# A nanobody against a Thermoleophilia DUF2294 family protein

Target, a DUF2294 family protein from Thermoleophilia: MTRELERIQGGELLAAISNAMVRLRKEHAGKGPTEAKTYWAGDDMLIVLMGGGYTAAEETLYQEGRGDTVRHSRQAFQDVLEGRMREIIGDMTRREVVAFMSASHQSPDLALEVFVLAPTESDSPTTARDQTSPEG

Starting nanobody (VHH): QVQLVESGGGLVQAGGSLRLSCAASGSISSTYSEGWYRQAPGKQRELVAAIFGGGYTNYADSVKGRFTISRDNAKNTVYLQMNSLKPGDTAVYYCNLKRFSRGGTEAYWGQGTQVTVSS

Backbone model:
Amino acid sequence: MTRELERIQGGELLAAISNAMVRLRKEHAGKGPTEAKTYWAGDDMLIVLMGGGYTAAEETLYQEGRGDTVRHSRQAFQDVLEGRMREIIGDMTRREVVAFMSASHQSPDLALEVFVLAPTESDSPTTARDQTSPEG
Amino acid sequence: QVQLVESGGGLVQAGGSLRLSCAASGSISSTYSEGWYRQAPGKQRELVAAIFGGGYTNYADSVKGRFTISRDNAKNTVYLQMNSLKPGDTAVYYCNLKRFSRGGTEAYWGQGTQVTVSS
Repeated sequence: MTRELERIQGGELLAAISNAMVRLRKEHAGKGPTEAKTYWAGDDMLIVLMGGGYTAAEETLYQEGRGDTVRHSRQAFQDVLEGRMREIIGDMTRREVVAFMSASHQSPDLALEVFVLAPTESDSPTTARDQTSPEG
Repeated sequence: QVQLVESGGGLVQAGGSLRLSCAASGSISSTYSEGWYRQAPGKQRELVAAIFGGGYTNYADSVKGRFTISRDNAKNTVYLQMNSLKPGDTAVYYCNLKRFSRGGTEAYWGQGTQVTVSS
């Protein structure tokens, strides 16, 4: 037994990312999402979709017609956690996160995080990584 | 080429402990996951434990709290500490290493080590 090629990217990594993201949200908000799923988009993009996580405070604001406050608060929360989320993805995949994008939706309660990763080095020559990107 | 060498299997009484080791060599620079799978006769191979970058781990429900995966980066060796062993843990245990490649994942497997838990 030596080598086996897998054409579908490993579900264990995706599940572990989902768990880490739920844990992060729970640690900082006291309540985590009830649903989370992580997807590959091509070889270099990870998409995390989470849902079902309104806190009691958020639920009260929503019921009292203050949904805009909840949306603003959720976006601010994602912005504050960006560094931690990028670090988790970078650590777990051992790949550079070159971009992060996020969005939220109400009714249903959904949060979206998208991580763009640098291409893998495994198919590159033995030379150093190209650093000619203008945005660097 | 990646080579994986397992060791540490054997016969143990229920309630006992074993530690499995898996030494990796070769082209391992793009490794993102190392882990242990097991296969009992007539059953499908199942995940036991995986370790990722940053020390993040994932365990099968059946082994949580009893098994611990760890990695020694200096030795390129992954360990599975198995405590409170049960007869149901009897299986061939395979070390697994996964690395990124273009278009997917390459998985490498060891030859397997037998673990037998007697009642």

Numbering is sequential along each chain, with no antibody scheme applied. All structures and binding changes here are computed predictions rather than measurements.

The site combines a helical face of the target, including E12, L13, A16, A20, I88 and M92, with an N-terminal strand running from L5 to I8. Target W40 and loop residues such as D43, R94 and T120 also take part. The starting nanobody sets CDR1 and CDR2 against the helices and runs CDR3 along the strand. Each round makes one edit to the running best, initially this starting design.

## CDR2 and the middle of CDR3

Round 1 tries G54N, and predicted binding to the target drops sharply. Binder G54, in CDR2, only grazes target D91, and with asparagine there the complex has no reliable predicted arrangement. The loop may need glycine's flexibility, or may lack room for a side chain.

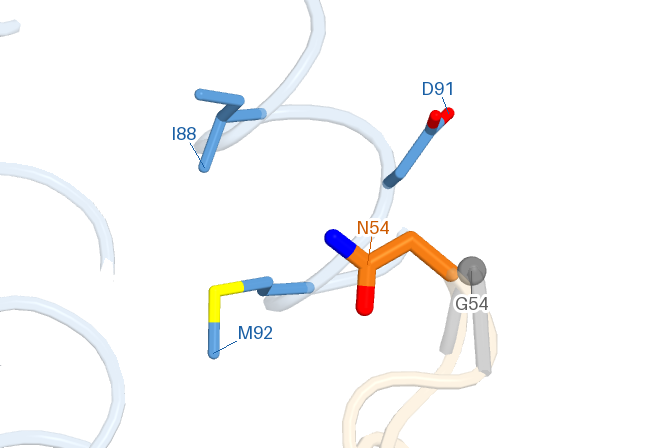
G54N near target I88, D91 and M92, with the old side chain in gray, the new one in orange and target residues in blue. Dashes in these pictures mark polar contacts in a single prediction; the text goes by what most predictions agree on, which may be fewer bonds.

What G104Y does in round 2 is boost predicted binding, and the variant becomes the running best. The CDR3 glycine merely brushes target E6 and D43, whereas tyrosine lies against E6 and R7, plausibly covering strand surface that was unused. Elsewhere, binder T31 gains a backbone hydrogen bond to target R94 and binder F100 reaches target I8, while binder G103 loses its bond to target D43.

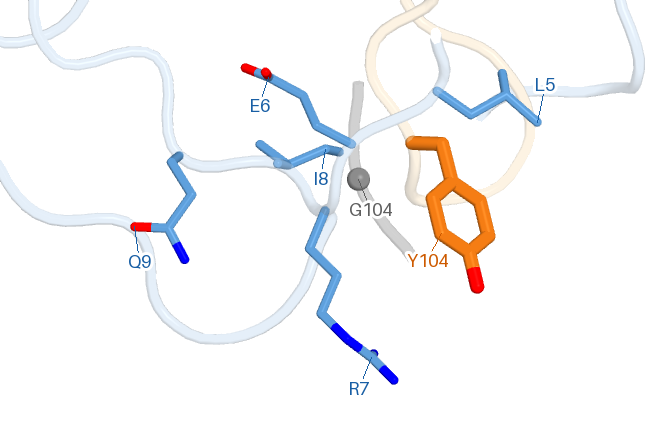
G104Y beside target residues L5 through Q9.

Given Y56N, the round 3 variant is expected to fall far short of the running best in binding the target. This CDR2 tyrosine rests on target A20, I88 and M92, a nonpolar patch on the helices. Asparagine is probably too short and polar to cover it, and the variant cannot be placed on the target with confidence.

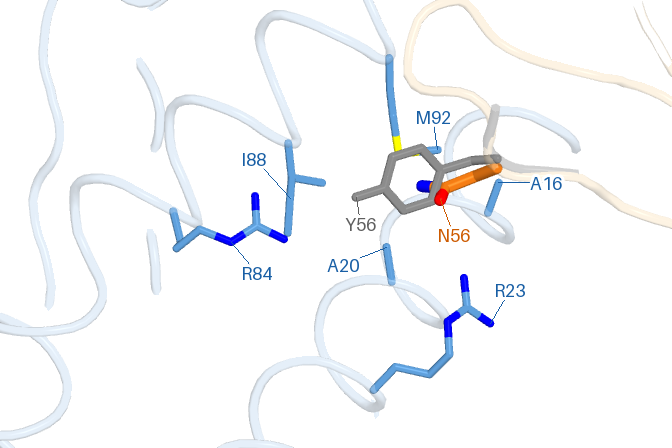
Y56N, laid onto the earlier design's pose, with target A16, A20, R23, I88 and M92.

Round 4 assesses T105R, and the computed verdict is strongly detrimental. Binder T105 pairs backbone to backbone with target E6. Arginine keeps that bond and adds packing against target E6, I8 and W40, but binder F100 loses target I8 and binder R102 loses its backbone bond to target T120. The long, charged side chain may unsettle the loop, though these contacts do not clearly explain so large a drop.

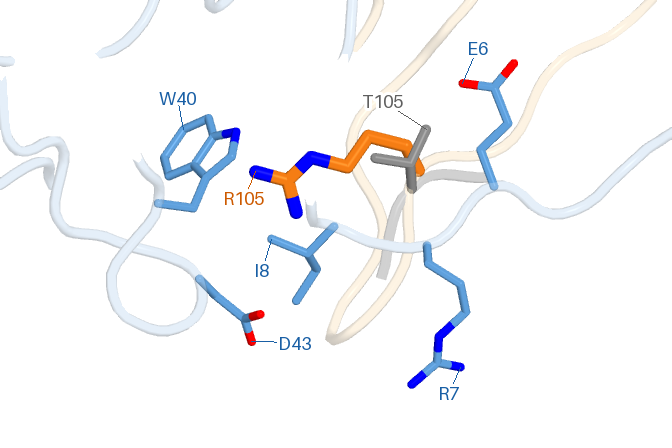
T105R with target E6, R7, I8, W40 and D43.

## CDR1 and the pairing along the target strand

In round 5, the Y32V variant's affinity in silico declines steeply relative to the running best. Binder Y32, in CDR1, touches target L13, T93 and R94, bridging two separate stretches of the chain. Valine leaves no dependable binding geometry, which suggests that a short hydrophobic group cannot replace the ring's reach.

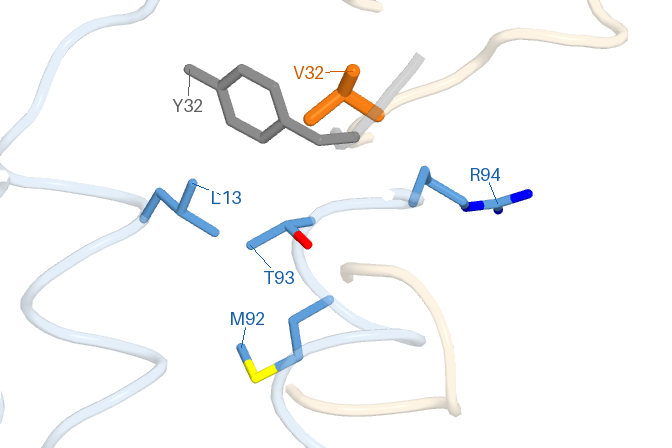
Y32V with target L13, M92, T93 and R94.

Predicted binding by the E106Q variant of round 6 trails that of the running best. Binder E106, in CDR3, forms a salt bridge with target R3 and leans on L5. Glutamine, similar in size but neutral, keeps only the L5 contact, so the missing charge is a likely cause. Binder T31 also loses its bond to target R94, while binder G103 gains a backbone bond to target I8.

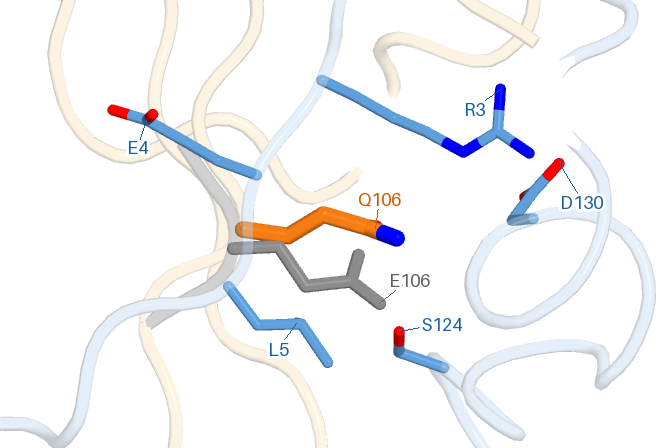
E106Q with target R3, E4 and L5.

Round 7 tries A107Y, and modelled binding drops heavily. Tyrosine retains the alanine's backbone pairing with target E4 and adds both packing and a hydrogen bond to target E6. Binder G103 again bonds to target I8. These apparent gains leave the result unexplained, a reminder that extra contacts need not improve a design.

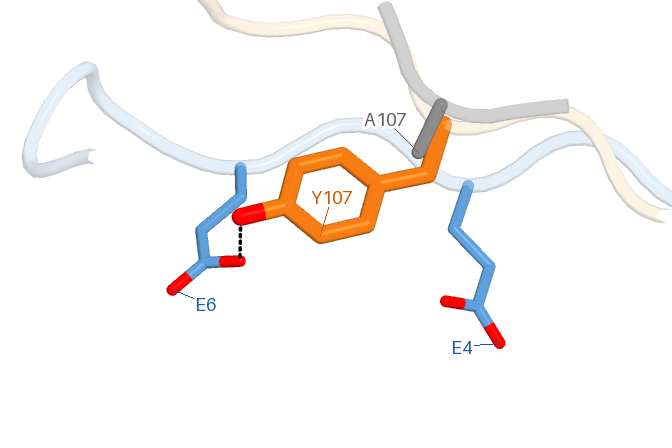
A107Y with target E4 and E6.

What T105H does in round 8 is raise predicted binding, so it joins G104Y in the running best. The pose shifts: histidine pairs its backbone with target I8, where threonine paired with E6, and nestles against target I8, G10 and W40. Binder E34 gains a salt bridge with target R94, and binder K98 picks up target I8 as binder F100 leaves it. Arginine also reaches I8 and W40 from this position, so the benefit more likely comes from the compact ring's fit and the new alignment than from simply touching those residues.

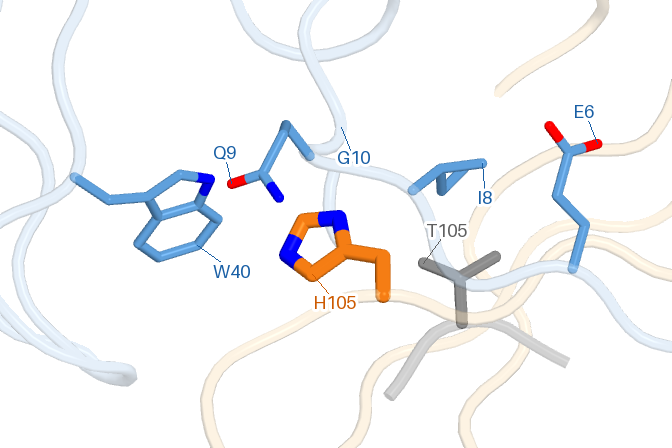
T105H with target E6, I8, Q9, G10 and W40.

## The helical face and its rim

Given N58Y, the round 9 variant is expected to bind far less well than the running best. Binder N58, in CDR2, has no consistent target partner, and tyrosine only skims target N19. The pose moves, however, and binder H105 pairs with target E6. The salt bridge from binder E34 to target R94 disappears, as does binder F100's contact with target L13. Bulk at the rim seems to disturb the wider interface for little local return.

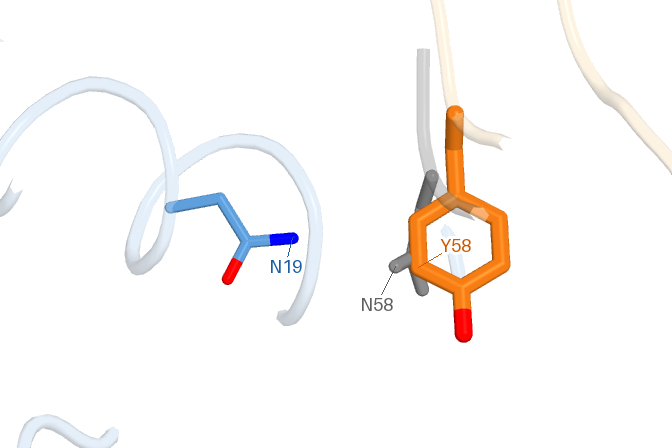
N58Y near target N19.

Round 10 assesses Y32A, and the predicted effect is severely detrimental. In the current pose binder Y32 sits against target L13, while the alanine variant yields no trustworthy placement. Together with the valine result, this points to a need for a large side chain here.

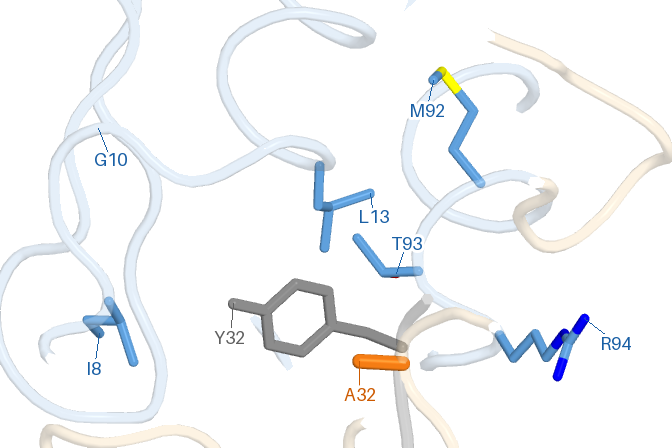
Y32A with target I8, G10, L13, M92, T93 and R94.

## The CDR3 base and the target's N-terminus

In round 11, the Y108L variant's affinity in silico is about level with the running best, which stays unchanged. Binder Y108 contacts target T2 and L5, and leucine contacts R3 and L5. Nonpolar contact with L5 is common to both, so the tyrosine hydroxyl appears dispensable.

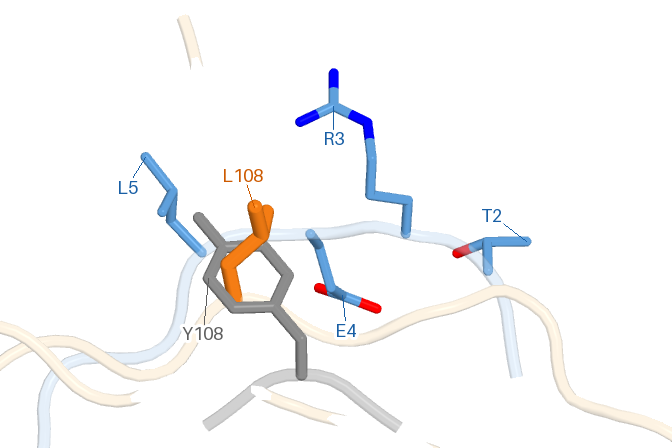
Y108L with target T2, R3, E4 and L5.

Predicted binding by the Y108W variant of round 12 surpasses that of the running best, and the edit is carried forward. Tryptophan gives up target T2 but stays on L5. Farther away, binder T31 gains a hydrogen bond to target R94 and binder R102 leaves target D123. The broader ring may cover L5 better than tyrosine or leucine can, although the distant changes could also contribute.

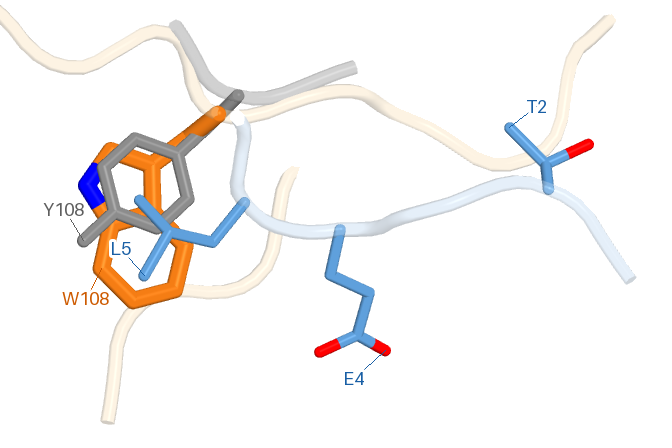
Y108W with target T2, E4 and L5.

## The loops facing target D43 and D91

Round 13 tries Y104K, and computed binding falls a long way. Lysine trades the tyrosine's packing against target R7 for a salt bridge with target D43. The pose shifts, binder T31 and E34 both lose their links to target R94, and binder S30 leaves target T120 as binder R102 and G103 bond to it. An aromatic ring probably suits the positively charged R7 better than another cation does.

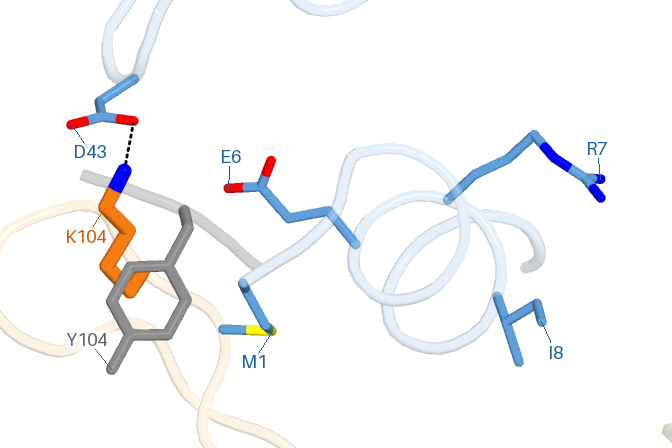
Y104K with target E6, R7, I8 and D43.

What G53L does in round 14 is greatly reduce predicted binding. Binder G53, in CDR2, lies just within reach of target D91, M92 and R94, and leucine leaves the docking uncertain. As at neighbouring G54, crowding or a strained backbone is a plausible cause.

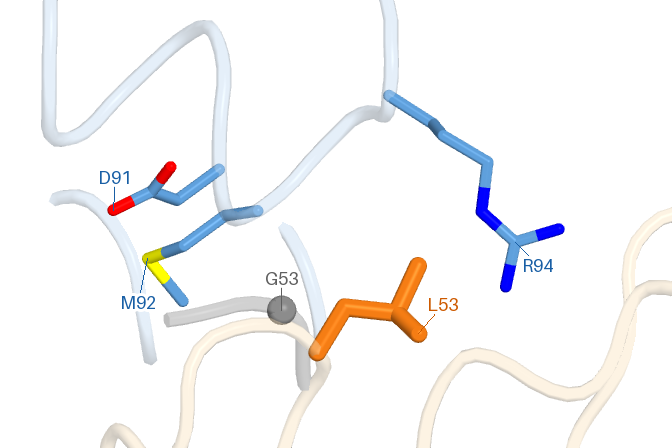
G53L with target D91, M92 and R94.

Given G103P, the round 15 variant is expected to fall short of the running best in binding. Binder G103 makes a backbone hydrogen bond to target D43, which proline reduces to a faint touch. Proline has no backbone NH and restricts the loop's shape, and either could account for the lost bond. Binder S30 and T31 also lose target T120 and R94, respectively.

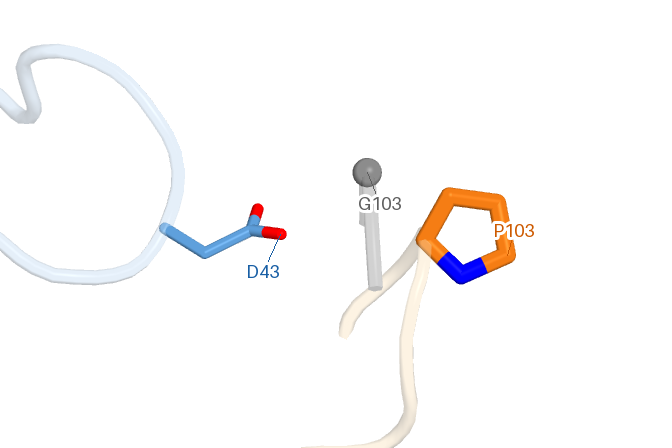
G103P beside target D43.

## The interface as a whole

The overall best design carries G104Y/T105H/Y108W. It is predicted to bind far better than the starting nanobody, with a confidently modelled interface.

Final sequence: QVQLVESGGGLVQAGGSLRLSCAASGSISSTYSEGWYRQAPGKQRELVAAIFGGGYTNYADSVKGRFTISRDNAKNTVYLQMNSLKPGDTAVYYCNLKRFSRGYHEAWWGQGTQVTVSS

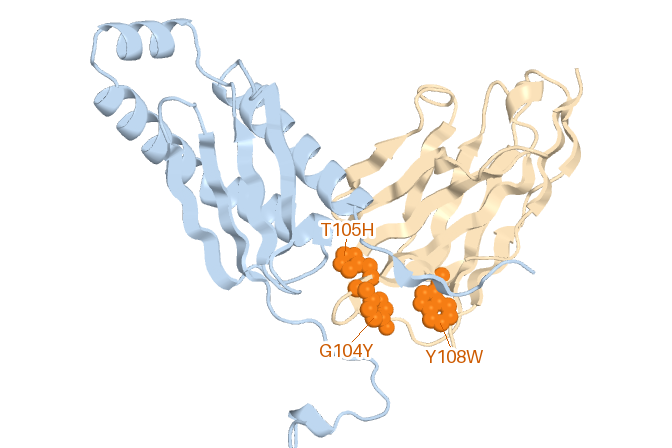
The whole final complex, with the target in pale blue, the binder in pale orange and the G104Y/T105H/Y108W side chains as orange spheres.

On the target's helical face, the predictions favor large aromatic side chains: binder Y32 against target L13 and T93, and binder Y56 over target A20, I88 and M92. Binder F52 and F100 add further packing, while binder E34 and K98 form salt bridges with target R94 and E12, respectively, though no edit tests these four.

Along the strand, they favor a CDR3 whose H105, A107 and W109 pair their backbones with target I8, E6 and E4, two residues along from the starting alignment. The preferred side chains are tyrosine at 104 against target R7, histidine at 105 against target I8 and W40, and glutamate at 106 and tryptophan at 108 beside target L5.

The predictions also favor keeping the binder's small residues small, with glycine at 53, 54 and 103 and alanine at 107. They weigh against shrinking Y32 or Y56, neutralizing E106, adding a bulky ring at 58, and placing long, positively charged side chains at 104 or 105, even where these make new contacts.